# A nanobody interface on methylated-DNA--[protein]-cysteine S-methyltransferase

## The target surface

The surface covered by the binder combines a helical face with neighbouring loops, and it mixes hydrophobic side chains with charged ones. It belongs to methylated-DNA--[protein]-cysteine S-methyltransferase, a DNA repair protein. The binder is a nanobody, numbered sequentially along its chain rather than by an antibody scheme. All structures and binding outcomes described here are computed predictions, and none is an experimental measurement.

Target sequence: MNFHEKCYDLLKKIPKGKVTSYKEIANALGTKAYRAVGTAMNKNPNPVEVPCHRVVKTDGSLGGYAYGDIKKIALLKEEGIKVKDGKIVNFEAILHHFS

Starting nanobody sequence: QVQLQESGGGLVMTGGSLRLSCAVSGRTSSLKEMAWFRQAPGKEREFVSGMFLPADFTYSADSVKDRFTISRDKTKNTVYLQMNSLKPEDTAVYYCAASRKILIYLGRDPEEYDYWGQGTQVTVSS

In silico complex, binder last:
């Protein structure tokens, strides 16, 4: 599997109602290439089904989304995730760690 | 693969209300965006109201945002347009449209939609 495919396989493990960070994905892949993870998110060929909208920055701030922040926030709210002032509310409680 | 059929059009007096329906059939689970457009005689098709389906997120043209509401019933695979406080300038053929792709902008460009209904006439008389 190439690097993007490895990212997408990890995304599929993030439960509905949870988020992860670019750092968590990079760490799970044994790399510090955070920008490369971000590029994989932007090139996701199956958005929503492969949940790149559940990926946020390490501090709980939203980061980017290929289809804009409005749709990212809308997807997160539909999953019961609260967003306030561009940050995930209760971030540490809903942060998904890869084992 | 996807068919859209509008209904609920008709003649109504200024200030009246109508509810349009768009019945969706075929491979409906693949759709990401739906919208209503309208076309008055001699004019281009213009955006009315839209929905980003995965999150039920709605948006409308400024000219109608206070009066028109898009909604859906997932169990009936039907999208609605509730039109209140109708004016003569709302007279048009109303079309429902759908796309399999998530649109980067709030989907106001008719060229971004893959599937179209046949249209339903709305006539608002004084």
């Amino acid at each position: 599997m190439n690097f993007h495919e490895k990212c997408y396989d990890l995304l599929k493990k993030i439960p509905k109602g949870k988020v992860t960070s670019y750092k968590e994905i990079a760490n799970a892949l044994g790399t510090k290439a955070y920008r490369a993870v971000g590029t994989a998110m932007n090139k996701n060929p199956n958005p929503v089904e492969v949940p790149c909208h559940r990926v946020v920055k390490t501090d709980g701030s939203l980061g980017g989304y290929a289809y804009g922040d409005i749709k990212k926030i809308a997807l997160l709210k539909e999953e019961g995730i609260k967003v306030k002032d561009g940050k995930i509310v209760n971030f540490e409680a809903i942060l998904h760690h890869f084992s | 693969q996807v068919q859209l059929q509008e209904s609920g059009g008709g003649l109504v007096m200024t200030g009246g209300s109508l509810r349009l329906s768009c019945a969706v059939s075929g491979r409906t689970s693949s759709l990401k965006e739906m919208a209503w457009f309208r076309q008055a005689p001699g004019k281009e098709r213009e955006f009315v109201s839209g929905m980003f389906l995965p999150a039920d997120f709605t948006y409308s043209a400024d000219s109608v945002k206070d009066r028109f509401t898009i909604s859906r019933d997932k169990t009936k695979n039907t999208v609605y347009l509730q039109m209140n406080s109708l004016k003569p300038e709302d007279t048009a053929v109303y079309y429902c449209a759908a796309s399999r792709k998530i649109l980067i902008y709030l989907g106001r460009d008719p060229e971004e939609y893959d599937y179209w209904g046949q249209g339903t006439q709305v006539t608002v008389s004084s």

On the target, Ile70, Lys71, Ala74, Leu75 and Glu78 form the helical face, while Pro47, Val48, Glu49, Tyr65, Ala66 and Tyr67 lie in loops. The nanobody meets this surface with its three complementarity-determining regions, CDR1, CDR2 and CDR3. Each design is made from the running best, initially the starting nanobody, and is compared with it.

## CDR2 against the helix and adjacent loop

The first design carries p.Pro54Leu, replacing a CDR2 proline that rests against target Val48. If the binder takes on this replacement, its engagement with the target will likely be severely impaired. Leucine still reaches Val48, but the salt bridge between binder Lys32 and target Glu49 is lost. The compact, rigid proline may hold the loop in a shape that suits the neighbouring contacts, and it is retained.

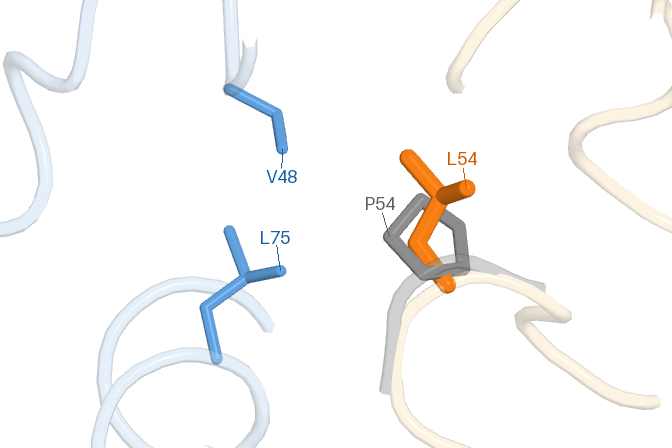
The p.Pro54Leu replacement, with the old side chain in gray, the new one in orange, and target Val48 and Leu75 in blue. Here and below, any dashes link polar atoms that lie close in one sampled model; only those that persist from model to model count as bonds in the text.

Nearby, p.Phe52Met replaces a CDR2 ring that lies against target Lys71 and Leu75. The model output is greatly impaired binding. No reliable pose emerges, so new contacts cannot be assigned. Methionine is also hydrophobic, but its flexible chain probably cannot supply the broad, flat surface of phenylalanine.

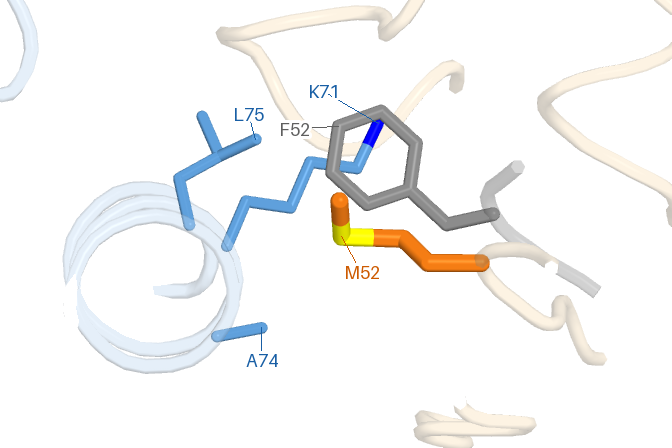
The p.Phe52Met replacement beside target Lys71, Ala74 and Leu75.

The replacement p.Phe57Trp enlarges another CDR2 aromatic residue, which contacts target Ile70 and Ala74. This variant is predicted to lose affinity, leaving the starting nanobody as the running best. Tryptophan touches the same partners, so the contacts do not explain the loss.

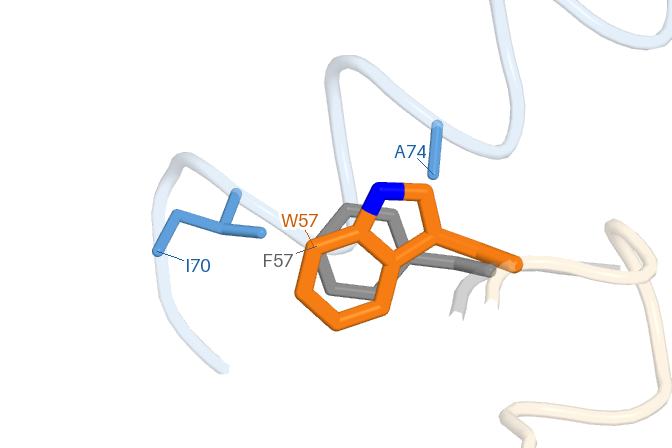
The p.Phe57Trp replacement with target Ile70 and Ala74.

## CDR2 and CDR3 around target Lys71

One design combines p.Asp56Ser in CDR2 with p.Leu103Ile in CDR3. Binder Asp56 sits near the similarly charged target Glu78, and binder Leu103 hydrogen-bonds through its backbone to target Lys71. Once this variant is considered, binding is expected to increase relative to the running best, and both replacements are carried forward. Ser56 has no persistent target partner, Ile103 keeps the backbone bond, and binder Tyr105 gains a main-chain hydrogen bond with the backbone of target Tyr67. Relief of charge repulsion is plausible, as is a better-seated CDR3, but neither replacement can be credited alone.

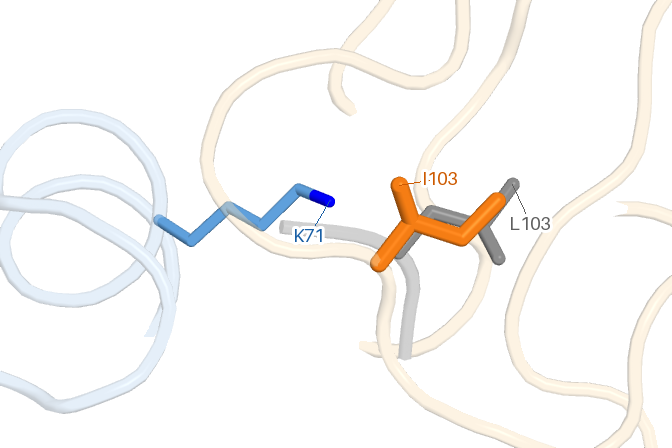
The p.Leu103Ile replacement next to target Lys71.

In CDR2, p.Ala55Trp puts a large ring where a methyl group meets target Ala74 and Leu75. With this replacement, engagement will likely be much weaker. The model finds no dependable placement for the binder, which suggests that there is too little room against the helix for tryptophan. Alanine stays.

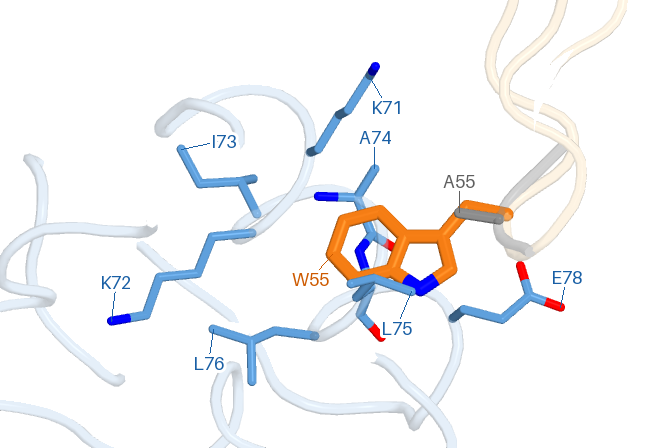
The p.Ala55Trp variant laid onto the earlier design's pose, with target residues including Lys71, Ala74, Leu75 and Glu78.

The CDR3 replacement p.Tyr105Gln alters a residue that leans on target Gly68 and hydrogen-bonds through its backbone to target Tyr67 and Lys71. The model indicates improved binding, and this design becomes the running best. Glutamine preserves the backbone bonds and gives up the Gly68 contact. The main chain therefore seems to matter more than the ring. A polar side chain may suit this position better, although no new contact accounts for the gain.

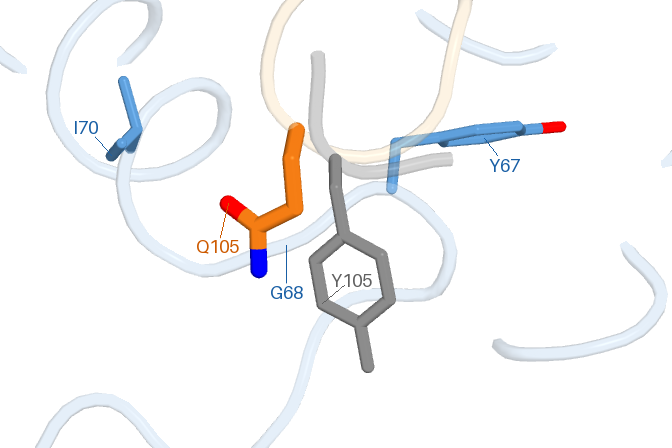
The p.Tyr105Gln replacement with target Tyr67, Gly68 and Ile70.

With p.Phe57Leu, an aliphatic side chain replaces the CDR2 ring covering target Ile70 and Ala74. The variant is predicted to keep about the same affinity, and the running best retains phenylalanine. Leucine contacts only Ala74, implying that neither aromaticity nor the Ile70 contact is essential here.

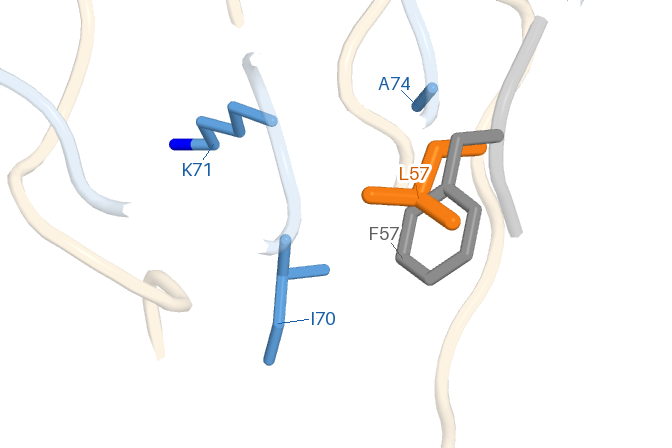
The p.Phe57Leu replacement beside target Ile70, Lys71 and Ala74.

The next design pairs p.Phe52Leu with p.Phe57Ile. The first ring lies against target Lys71 and Leu75, and the second against target Ile70 and Ala74. Binding is expected to fall far below that of the running best, and neither replacement is kept. The binder adopts a different pose, in which Leu52 touches target Leu75 and Ile57 meets target Ala74 and Glu78. Since position 57 tolerates leucine, suspicion falls on the loss of Phe52, but isoleucine has a different shape and the effects are not separated.

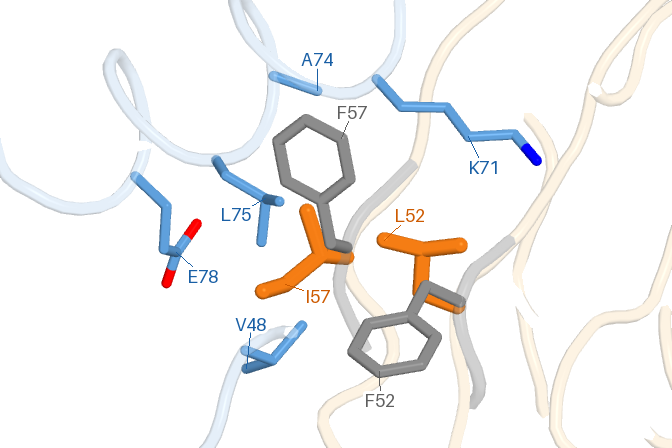
The p.Phe52Leu and p.Phe57Ile replacements, with the old binder laid onto the new pose near target Val48, Lys71, Ala74, Leu75 and Glu78.

## The target's Tyr67 loop and the neighbouring helix

In CDR3, p.Ile104Lys introduces a positive charge where isoleucine contacts target Tyr67. If the binder takes on this replacement, its engagement will likely be enhanced, and the design becomes the running best. Lysine also lies against Tyr67. Its hydrocarbon stem may preserve the packing while its amino group remains hydrated or interacts favourably with the aromatic ring, though no new salt bridge appears.

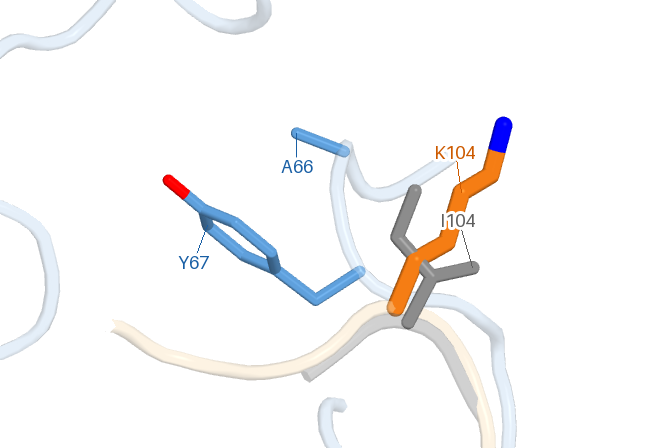
The p.Ile104Lys replacement with target Ala66 and Tyr67.

The replacement p.Phe52Tyr adds a hydroxyl to the CDR2 ring that meets target Lys71 and Leu75. The computed result is severely impaired binding, so phenylalanine remains. Tyrosine has the same partners, and the contacts alone leave the loss unexplained. One possibility is that a closely fitted site cannot accommodate the hydroxyl or compensate for removing it from water.

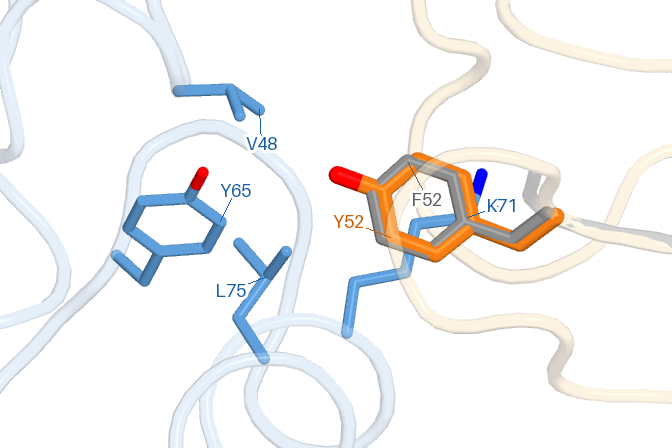
The p.Phe52Tyr replacement among target Val48, Tyr65, Lys71 and Leu75.

Another design combines p.Lys32Asn in CDR1 with p.Lys104Ala in CDR3. Binder Lys32 forms a salt bridge with target Glu49, while binder Lys104 rests against target Tyr67. This variant loses predicted affinity and is set aside. Asn32 makes no lasting contact, and Ala104 only grazes target Ala66 and Tyr67. Both shorter, neutral side chains give up an interaction, so either or both could be responsible.

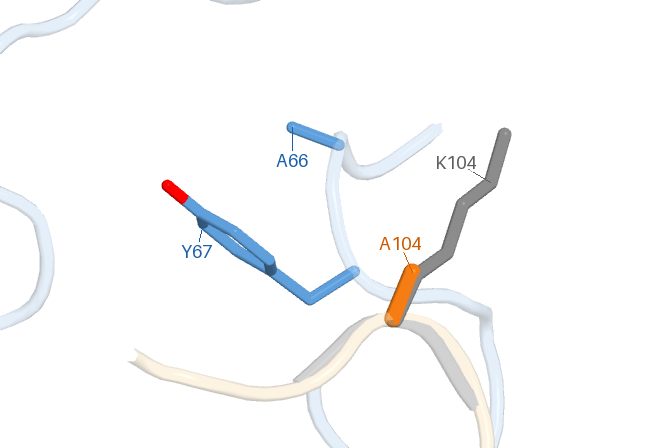
The p.Lys104Ala replacement beside target Ala66 and Tyr67.

With p.Ala55Pro, a cyclic residue replaces the CDR2 alanine seated against target Ala74 and Leu75. Binding is expected to decrease sharply relative to the running best, which is unchanged. The modelled pose is too uncertain to interpret. Proline adds bulk, restricts the backbone and removes an amide hydrogen. Together with the tryptophan result, this suggests a site closely matched to alanine.

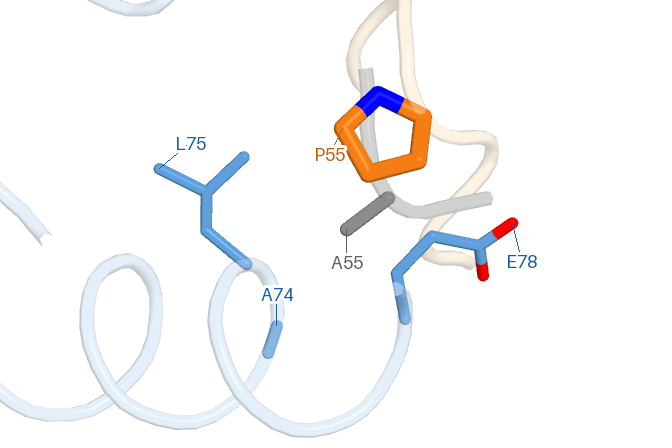
The p.Ala55Pro replacement with target Ala74, Leu75 and Glu78.

The replacement p.Phe52Ser exchanges the CDR2 ring on target Lys71 and Leu75 for a small polar group. Should the binder carry it, engagement will likely be greatly impaired, and it is not kept. No trustworthy bound arrangement results. Serine presumably leaves the hydrophobic patch uncovered, consistent with the apparent need for both the shape and the nonpolar character of phenylalanine.

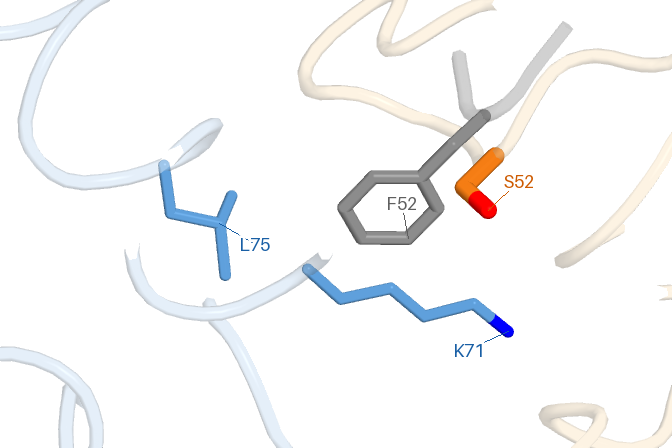
The p.Phe52Ser replacement next to target Lys71 and Leu75.

In CDR3, p.Leu106Pro changes a residue that only brushes target Ile70. The model reports impaired binding, and leucine is retained. Proline has no stable target contact, and the adjacent binder Gln105 loses its backbone hydrogen bonds to target Tyr67 and Lys71. Proline probably bends the main chain away from its bonding geometry, illustrating how a residue with little direct contact can still support the interface.

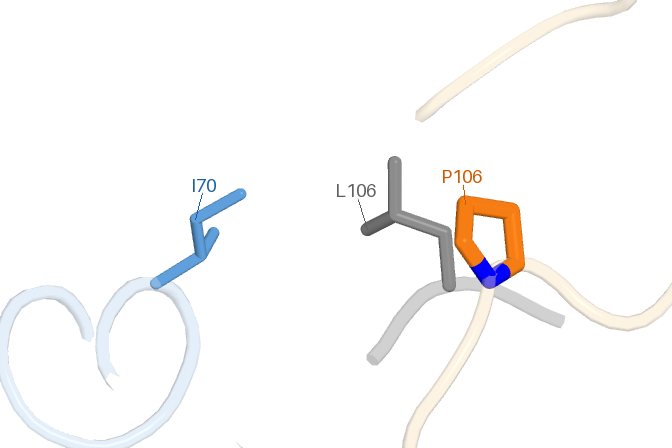
The p.Leu106Pro replacement near target Ile70.

## The target loops at Val48 and Tyr67

The replacement p.Pro54Ile places a β-branched residue where the CDR2 proline meets target Val48. The variant is computed to lose affinity and is not adopted. Isoleucine contacts target Leu75 as well as Val48, but the salt bridge from binder Lys32 to target Glu49 disappears. The added packing may explain why the penalty is milder than with leucine.

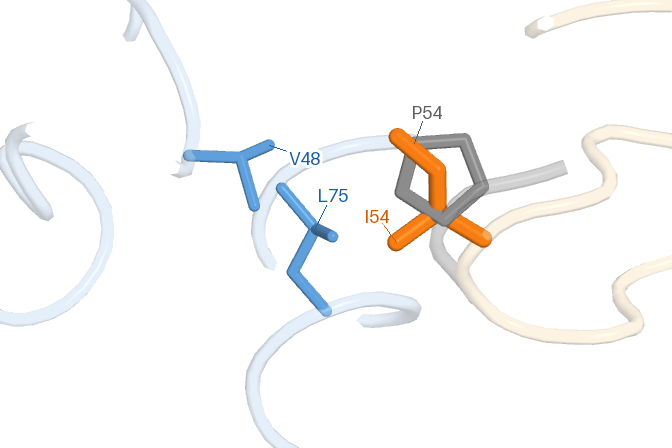
The p.Pro54Ile replacement with target Val48 and Leu75.

At the same position, p.Pro54Phe substitutes an aromatic ring for the proline touching target Val48. Once this variant is considered, binding is expected to drop far below that of the running best. Phenylalanine maintains the Val48 contact, while binder Lys32 again loses its salt bridge to target Glu49. Larger hydrophobic residues here appear to disturb the way CDR1 meets the target.

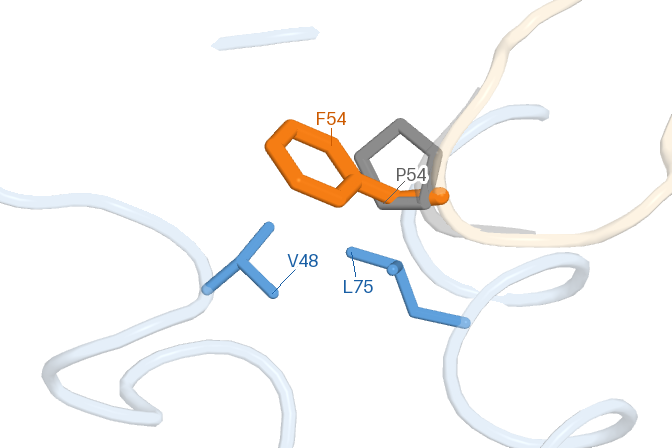
The p.Pro54Phe replacement beside target Val48 and Leu75.

A further CDR2 design joins p.Pro54Thr to p.Phe57Tyr, altering the proline on target Val48 and the ring on target Ile70 and Ala74. If the binder takes on both, engagement will likely be impaired, so neither is carried forward. Thr54 touches target Val48 and Leu75, and Tyr57 keeps the partners of phenylalanine. No salt bridge is lost, and the contacts offer no clear cause. Reduced loop rigidity or the added hydroxyls could contribute, but the pairing prevents attribution.

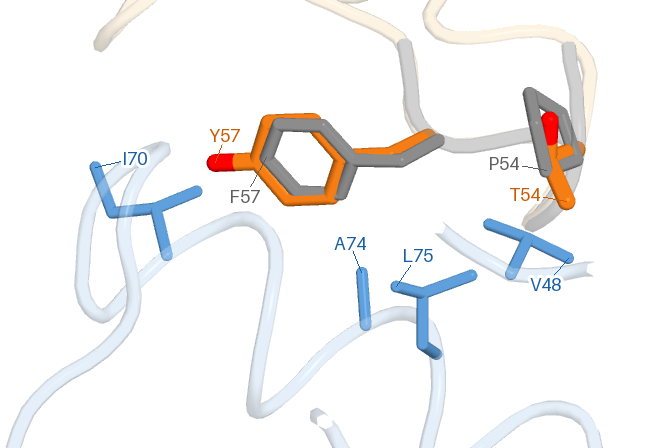
The p.Pro54Thr and p.Phe57Tyr replacements with target Val48, Ile70, Ala74 and Leu75.

In CDR3, p.Lys104Met exchanges the lysine lying against target Tyr67 for an uncharged chain of similar length. The model output is impaired binding, and lysine stays. Methionine contacts both target Ala66 and Tyr67, so lost packing is an unlikely explanation. Because lysine is favoured over isoleucine and methionine alike, its charged tip seems to be the useful feature.

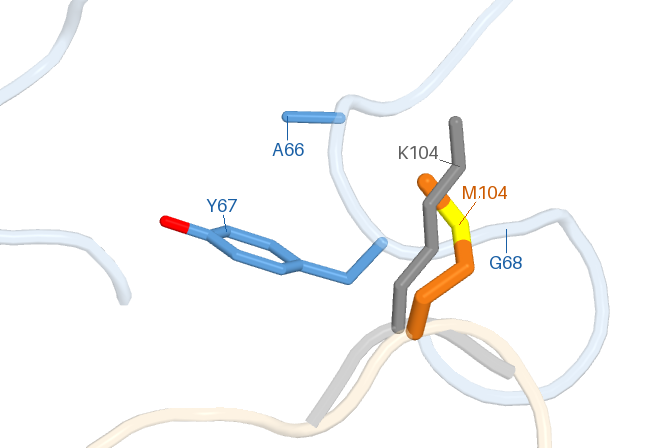
The p.Lys104Met replacement among target Ala66, Tyr67 and Gly68.

## The interface as a whole

The best design overall carries p.Asp56Ser, p.Leu103Ile, p.Ile104Lys and p.Tyr105Gln. It is predicted to bind far better than the starting nanobody, and its interface is modelled with confidence.

Final nanobody sequence: QVQLQESGGGLVMTGGSLRLSCAVSGRTSSLKEMAWFRQAPGKEREFVSGMFLPASFTYSADSVKDRFTISRDKTKNTVYLQMNSLKPEDTAVYYCAASRKIIKQLGRDPEEYDYWGQGTQVTVSS

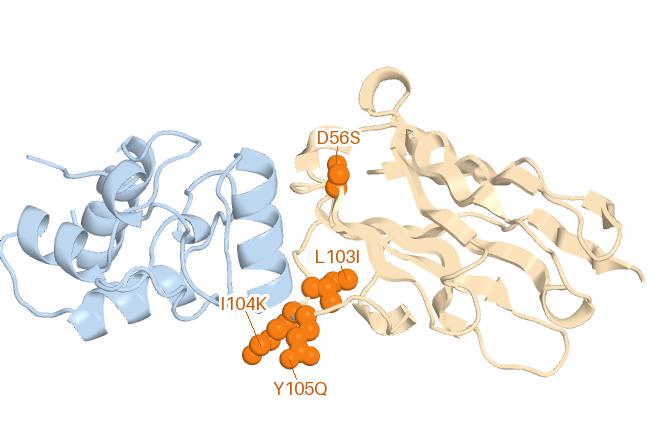
The whole final complex, with the target in pale blue, the binder in pale orange, and side chains that differ from the start as orange spheres.

The predictions favour a closely fitted hydrophobic core in CDR2: Phe52 against target Lys71 and Leu75, the small Ala55 against target Ala74 and Leu75, and the rigid Pro54 against target Val48. Binder position 57 is more permissive, accepting leucine about as well as phenylalanine. CDR1 supplies complementary charges, pairing Lys32 with target Glu49 and Glu33 with target Lys71, although Lys32 is never replaced alone and Glu33 is never varied.

In CDR3, the favoured design keeps the untested Ile102 against target Pro47, Tyr67 and Lys71, and places a long, positively charged side chain at position 104 beside Tyr67. Binder Ile103 and Gln105 hydrogen-bond to the target through their backbones, with glutamine preferred to tyrosine at 105. A neutral serine at binder position 56, in place of an acid near target Glu78, is favoured at least in combination with Ile103. The predictions argue against replacing binder Phe52 or Pro54, enlarging Ala55, placing tryptophan at 57, removing the charge at 104, or introducing proline at 106, next to the backbone that bonds to the target.